A tyrosine on one of the target's helices lies against several binder side chains at once, with serines, arginines and a loop proline completing much of the site around it. The target is an OmpR/PhoB-type domain-containing protein from Vogesella, and the binder is a 72-residue minibinder.

Target sequence: MQSSLQVYPMSKRIQLSTQREVINPVSGARVKVSSNEYTLLRGITREGLQKEALIRLVWGGRWTLVSDSSYYNLLYRLRRNLAAIGIDNAVVTMPTYGVVLDCEVELVLSQPLPFSSQG

Starting binder sequence: SEGEYEKLKEKLKEKARAIYEKNKKYMSTDELLDAFTELVGEYVPDDEEDSEVGFRLLEDFFKLLEELEAAD

Folding the sequences together gives this model.
């Protein structure tokens, strides 16, 4: 055992699958998220997103039509979904700026199917 | 029903005002909007997606916050 690499994950870490599932890798708990929540999780970094940038990321060209209610509701639903799998305080509101994600996101963009290579 | 909506709205209005008065010195507008959204979410039935009732309450309470902040 000569590796001095950190083998243990941070306390807040999630996996995000191509089927829009968010998975707590420690517990195995998972929850399905909306298309908008999925898009947010894919596009946000540890540096976060300003509110306008977040709205543009999630709603695209229709961003000028997006209400504040839609913005805050998206954050609430994501927080609630993360709490359901044991991940709390990961979506952090930064006053006057937007939000930051205090959580590592590991993307699982594809998984090989076990049956297609039976030999 | 409309009657049930108005009862819920008035009950939550009292709670929203209490949240505002307790936290107005410590929370930004953004944080208060988060708190109001959480309050609505606690009392609106959750069947997977937002109901129109929940969205309607959020709109009403965001207007309420504007009024409260304007009155200082």

That tyrosine is target Y72, which the binder meets with its second and third helices. Each variant is made from the template, meaning the best design so far, and is compared with it. All structures and binding effects are computed rather than measured, and they may be mistaken.

The first variant substitutes L to K at position 33, in helix 2, where the leucine rests against target Y72. With this substitution, binding is expected to increase greatly relative to the starting design. K33 still lies on Y72 and adds a salt bridge to target D68, although it comes near the like charge of target K51. A long side chain with a polar tip probably suits these charged surroundings better than leucine does. This variant becomes the template.

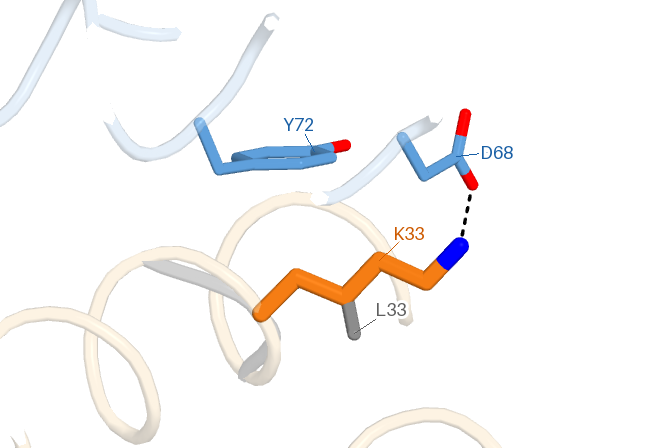
L to K at position 33, with the old side chain in gray, the new one in orange, and target D68 and Y72 in blue. Dashes in these pictures mark polar contacts in a single prediction; the text goes by what most predictions agree on, which may be fewer bonds.

Nearby in helix 2, E to R at position 31 reverses the charge of a residue that touches target P95. This substitution is predicted to leave the interaction about where it was. R31 keeps the proline contact and reaches target T93, hydrogen bonding to its backbone, while binder E59 loses its contacts with target S69. The gains and losses may cancel, and the template keeps E31.

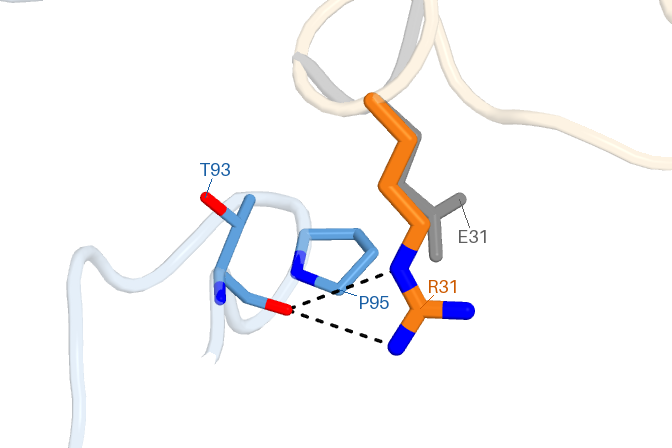
E to R at position 31, with target T93 and P95.

The next variant combines D to E at position 30 with K to Q at position 33. In the template, D30 of helix 2 touches target P95 and hydrogen bonds to target Y72 and the T96 backbone, while K33 meets target D68 and Y72. In predicted binding, variant against template is roughly a tie. E30 retains only the T96 bond, and Q33 lies against Y72 and hydrogen bonds to it. Glutamine may make up for the bond lost at position 30, though neither substitution is tested alone. Neither is carried forward.

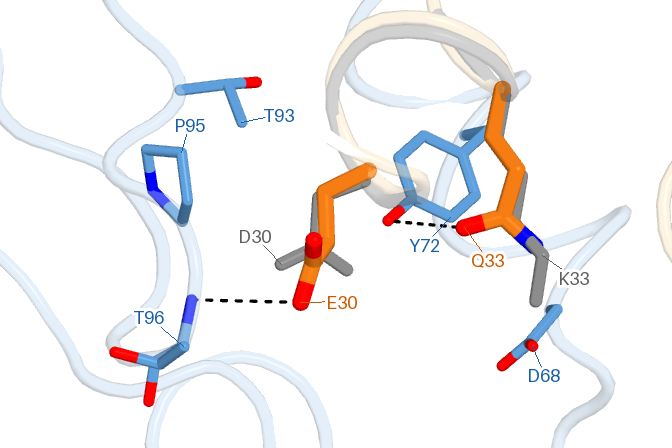
D to E at position 30 and K to Q at position 33, with target D68, Y72, T93, P95 and T96.

In helix 3, F to I at position 62 replaces a ring that lies across target D68, S69 and Y72. The variant's modelled grip on the target is looser than before. I62 still touches D68 and S69 but no longer reaches Y72, and binder E66 comes close to the like charge of D68. The lost contact between aromatic rings is a likely cause, and F62 stays.

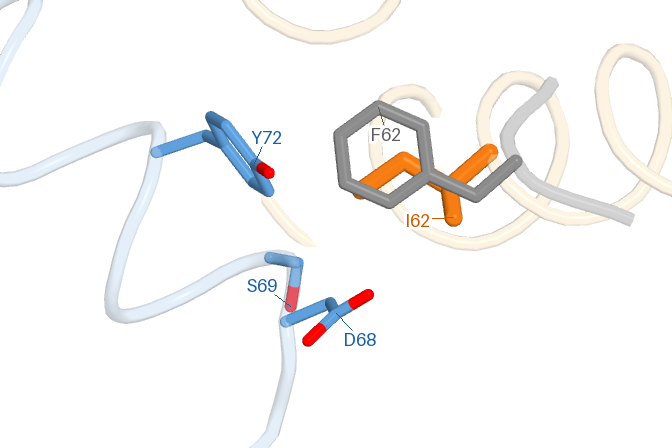
F to I at position 62, with target D68, S69 and Y72.

D to I at position 34 alters a helix 2 residue that sits against target Y72, forms a salt bridge with target R79 and hydrogen bonds to target T93. Predicted affinity goes down sharply. The variant cannot be placed on the target with confidence, so its contacts offer no explanation, although isoleucine is chemically unable to make either polar interaction. The template is unchanged.

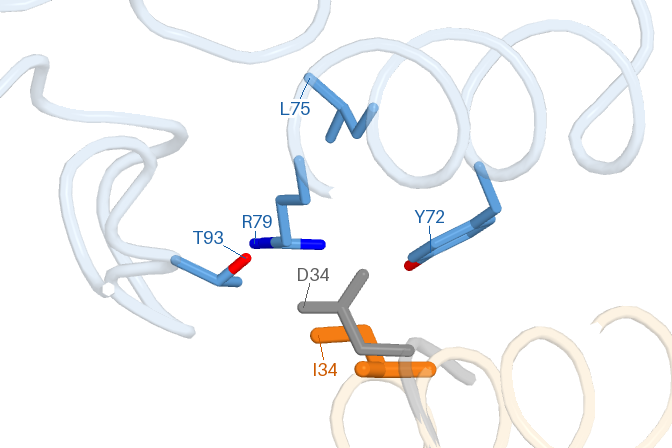
D to I at position 34, with target Y72, L75, R79 and T93.

F to V at position 62 puts a small branched side chain where the phenylalanine meets target D68, S69 and Y72. Once this change is made, binding is expected to decrease greatly relative to the template. V62 makes no lasting contact with the target, and binder E31 comes away from target P95. Taken with isoleucine, this suggests that the cost grows as the side chain covers less of the patch. F62 is retained.

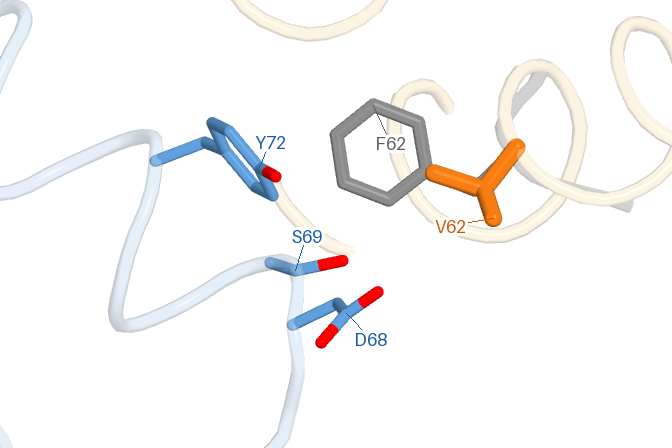
F to V at position 62, with target D68, S69 and Y72.

D to N at position 30 exchanges a carboxylate for an amide in the residue that touches target P95 and bonds to target Y72 and the T96 backbone. The substitution is predicted to weaken the interaction. N30 contacts target Y72, T93 and P95 and bonds to the backbone of target M94 and P95, but both original hydrogen bonds are gone. The T96 bond, which glutamate preserved, may be worth more than these replacements. The template keeps D30.

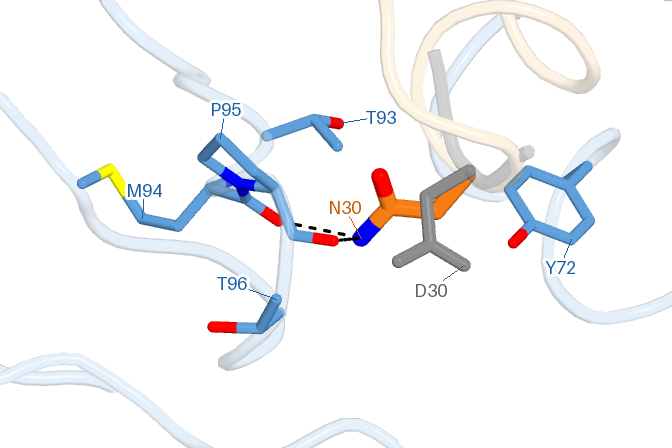
D to N at position 30, with target Y72, T93, M94, P95 and T96.

D to M at position 34 places a flexible, nonpolar chain where aspartate engages target Y72, R79 and T93. In the computed comparison, the advantage goes to the template by a wide margin. M34 settles against target Y72, L75 and T93 without the salt bridge or hydrogen bond, and binder D30 and E59 lose their bonds to target T96 and S69. Binder E38 pairs with R79 instead, which apparently does not compensate.

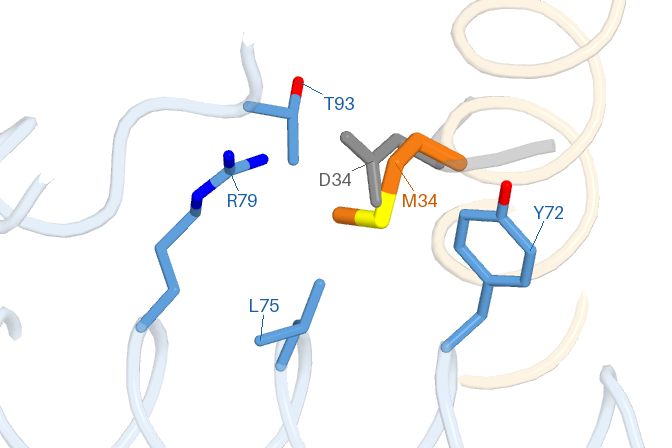
D to M at position 34, with target Y72, L75, R79 and T93.

In helix 3, E to Y at position 59 changes a residue that touches target S69 and hydrogen bonds to it. The predicted hold on the target is much looser than before. Y59 only grazes the serine, and binder F62 also loses contact with it. A bulky ring probably fits poorly where a carboxylate can approach the small polar residue closely. The substitution is not kept.

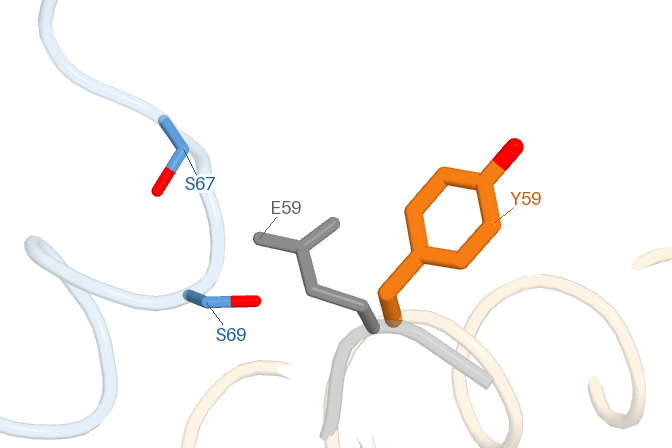
E to Y at position 59, with target S67 and S69.

D to V at position 34 sets a compact hydrocarbon in place of the aspartate that meets target Y72, R79 and T93. Computed affinity goes down. V34 keeps only the Y72 contact, and binder F62 parts from target S69. The missing polar bonds are again the likely cost, although the contacts do not explain why valine fares less badly than isoleucine or methionine. D34 remains.

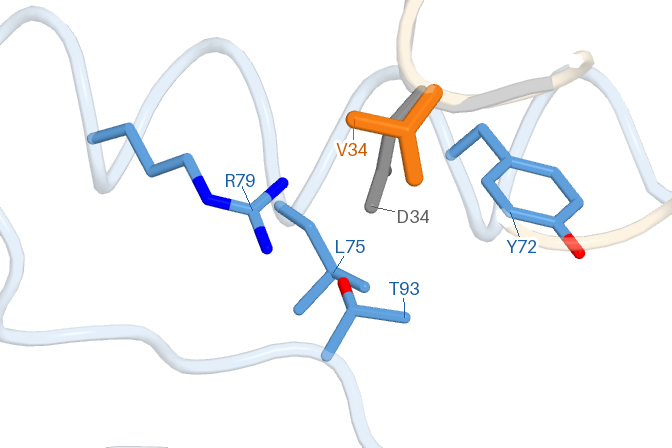
D to V at position 34, with target Y72, L75, R79 and T93.

D to W at position 34 brings the largest side chain to the same spot among target Y72, R79 and T93. For this variant, binding is expected to fall far below that of the template. W34 spreads over target Y72, L75, Y76, R79 and T93, and binder E38 again pairs with R79. Broader packing seems a poor exchange for the aspartate's charge and hydrogen bond, and the template stands.

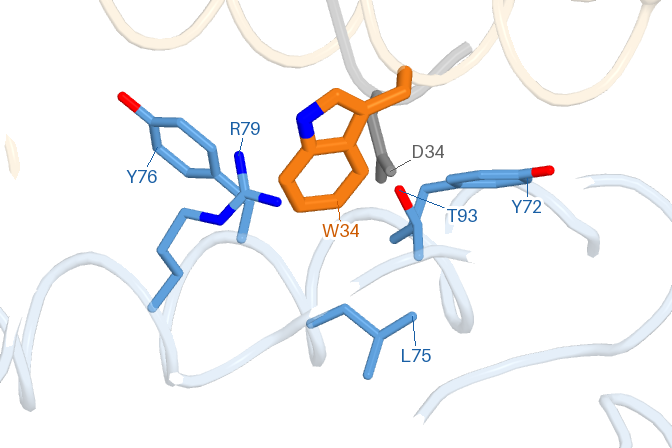
D to W at position 34, with target Y72, L75, Y76, R79 and T93.

D to M at position 46 lies in the loop between helices 2 and 3. This aspartate pairs with target R80 in the starting design but has no consistent partner in the current template. The substitution is predicted to strengthen the interaction. M46 lies against target N73 and Y76 and bonds to N73 through its own backbone, while the backbone of binder G41 gains a hydrogen bond to Y76. Methionine probably helps seat the loop on the target helix. This variant, carrying K33 and M46, becomes the template.

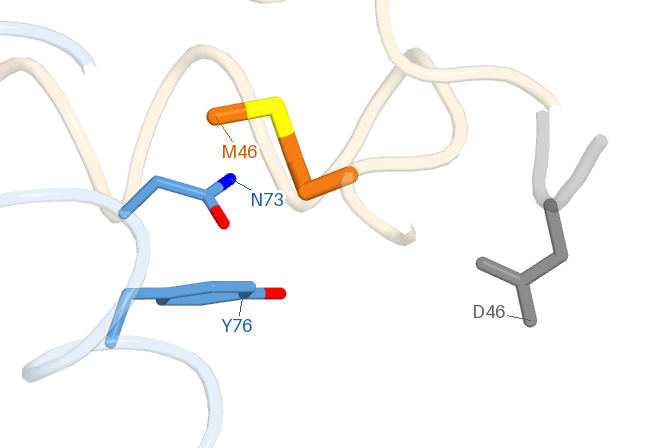
D to M at position 46, with the old binder laid onto the new pose beside target N73 and Y76.

T to N at position 37 changes a helix 2 residue nestled against target Y72 and Y76. Between variant and template, the predicted advantage lies with the template. N37 bonds to the backbone of target N73 and still touches Y76, but it leaves Y72, and the bond from binder G41 to Y76 disappears. The compact, partly nonpolar threonine likely fits the two rings better than an amide does.

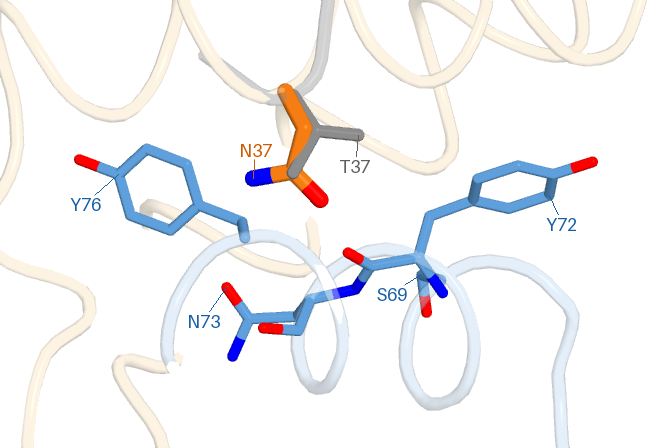
T to N at position 37, with target S69, Y72, N73 and Y76.

Another variant pairs E to N at position 31 with D to E at position 34. In the template, E31 touches target P95, and D34 engages target Y72, R79 and T93. The modelled grip is looser than before. N31 only brushes T93 and P95, whereas E34 preserves the Y72 contact, the salt bridge and the hydrogen bond. Either the fainter proline contact or the longer acid could be responsible, and neither substitution is kept.

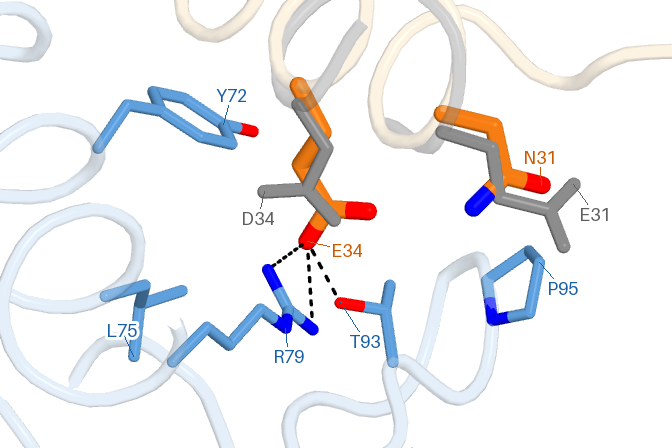
E to N at position 31 and D to E at position 34, with target Y72, L75, R79, T93 and P95.

D to Y at position 34 offers a ring with a hydroxyl where aspartate contacts target Y72, R79 and T93. Predicted affinity drops steeply. Y34 rests on all three and on target L75, but it makes neither polar bond, and binder D30 loses its bond to the target T96 backbone. A neutral hydroxyl apparently cannot stand in for the carboxylate, so D34 stays.

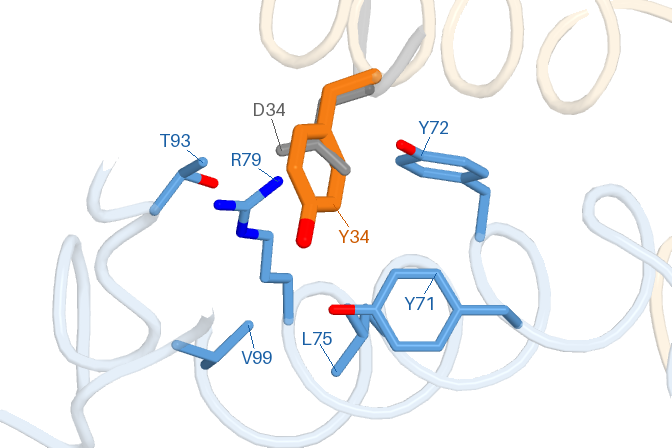
D to Y at position 34, with target Y71, Y72, L75, R79, T93 and V99.

In helix 3, F to L at position 55 comes together with E to D at position 59. In the current template, F55 lies on target S69, S70 and N73, and E59 bonds to S69 through its own backbone. With both substitutions in place, binding is expected to increase relative to the template. L55 still touches S69 and N73, D59 adds a side-chain hydrogen bond to S69 alongside the backbone one, and binder F62 regains contact with that serine. Smaller side chains may let the helix sit more snugly, but the gain cannot be assigned to either alone. Both are kept.

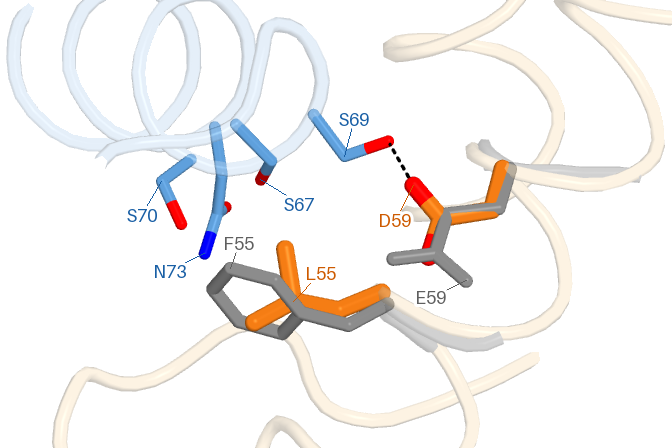
F to L at position 55 and E to D at position 59, with target S67, S69, S70 and N73.

The best design overall therefore carries K33, M46, L55 and D59. It is predicted to bind far better than the starting design, and its interface is modelled with confidence.

Final binder sequence: SEGEYEKLKEKLKEKARAIYEKNKKYMSTDELKDAFTELVGEYVPMDEEDSEVGLRLLDDFFKLLEELEAAD

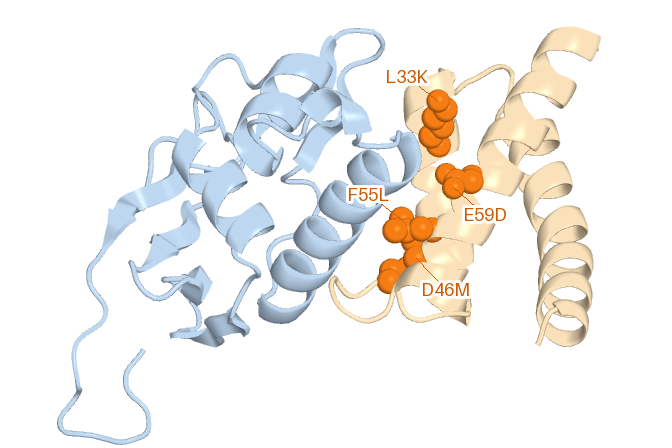
The whole final complex, with the target in pale blue, the binder in pale orange and the side chains that differ from the start as orange spheres.

The predictions favor a binder that surrounds target Y72 while satisfying the polar groups beside it. On helix 2, they favor aspartate at position 34 for target R79 and T93, an acid at position 30 for the target T96 backbone, and threonine at position 37 against target Y72 and Y76. Position 33 does better with a long polar side chain than with leucine. Lysine there reaches target D68, although the tie with glutamine, in a double substitution, suggests that this salt bridge is not indispensable. Position 31 tolerates either charge.

In the binder's loop, the predictions favor methionine at position 46 against target N73 and Y76. On helix 3, they favor phenylalanine at position 62 to reach target Y72, and leucine and aspartate together at positions 55 and 59 around target S69. They disfavor smaller aliphatic residues at position 62, tyrosine at position 59, asparagine at position 30 or 37, and every nonpolar or aromatic residue tried at position 34, even those that touch more of the target.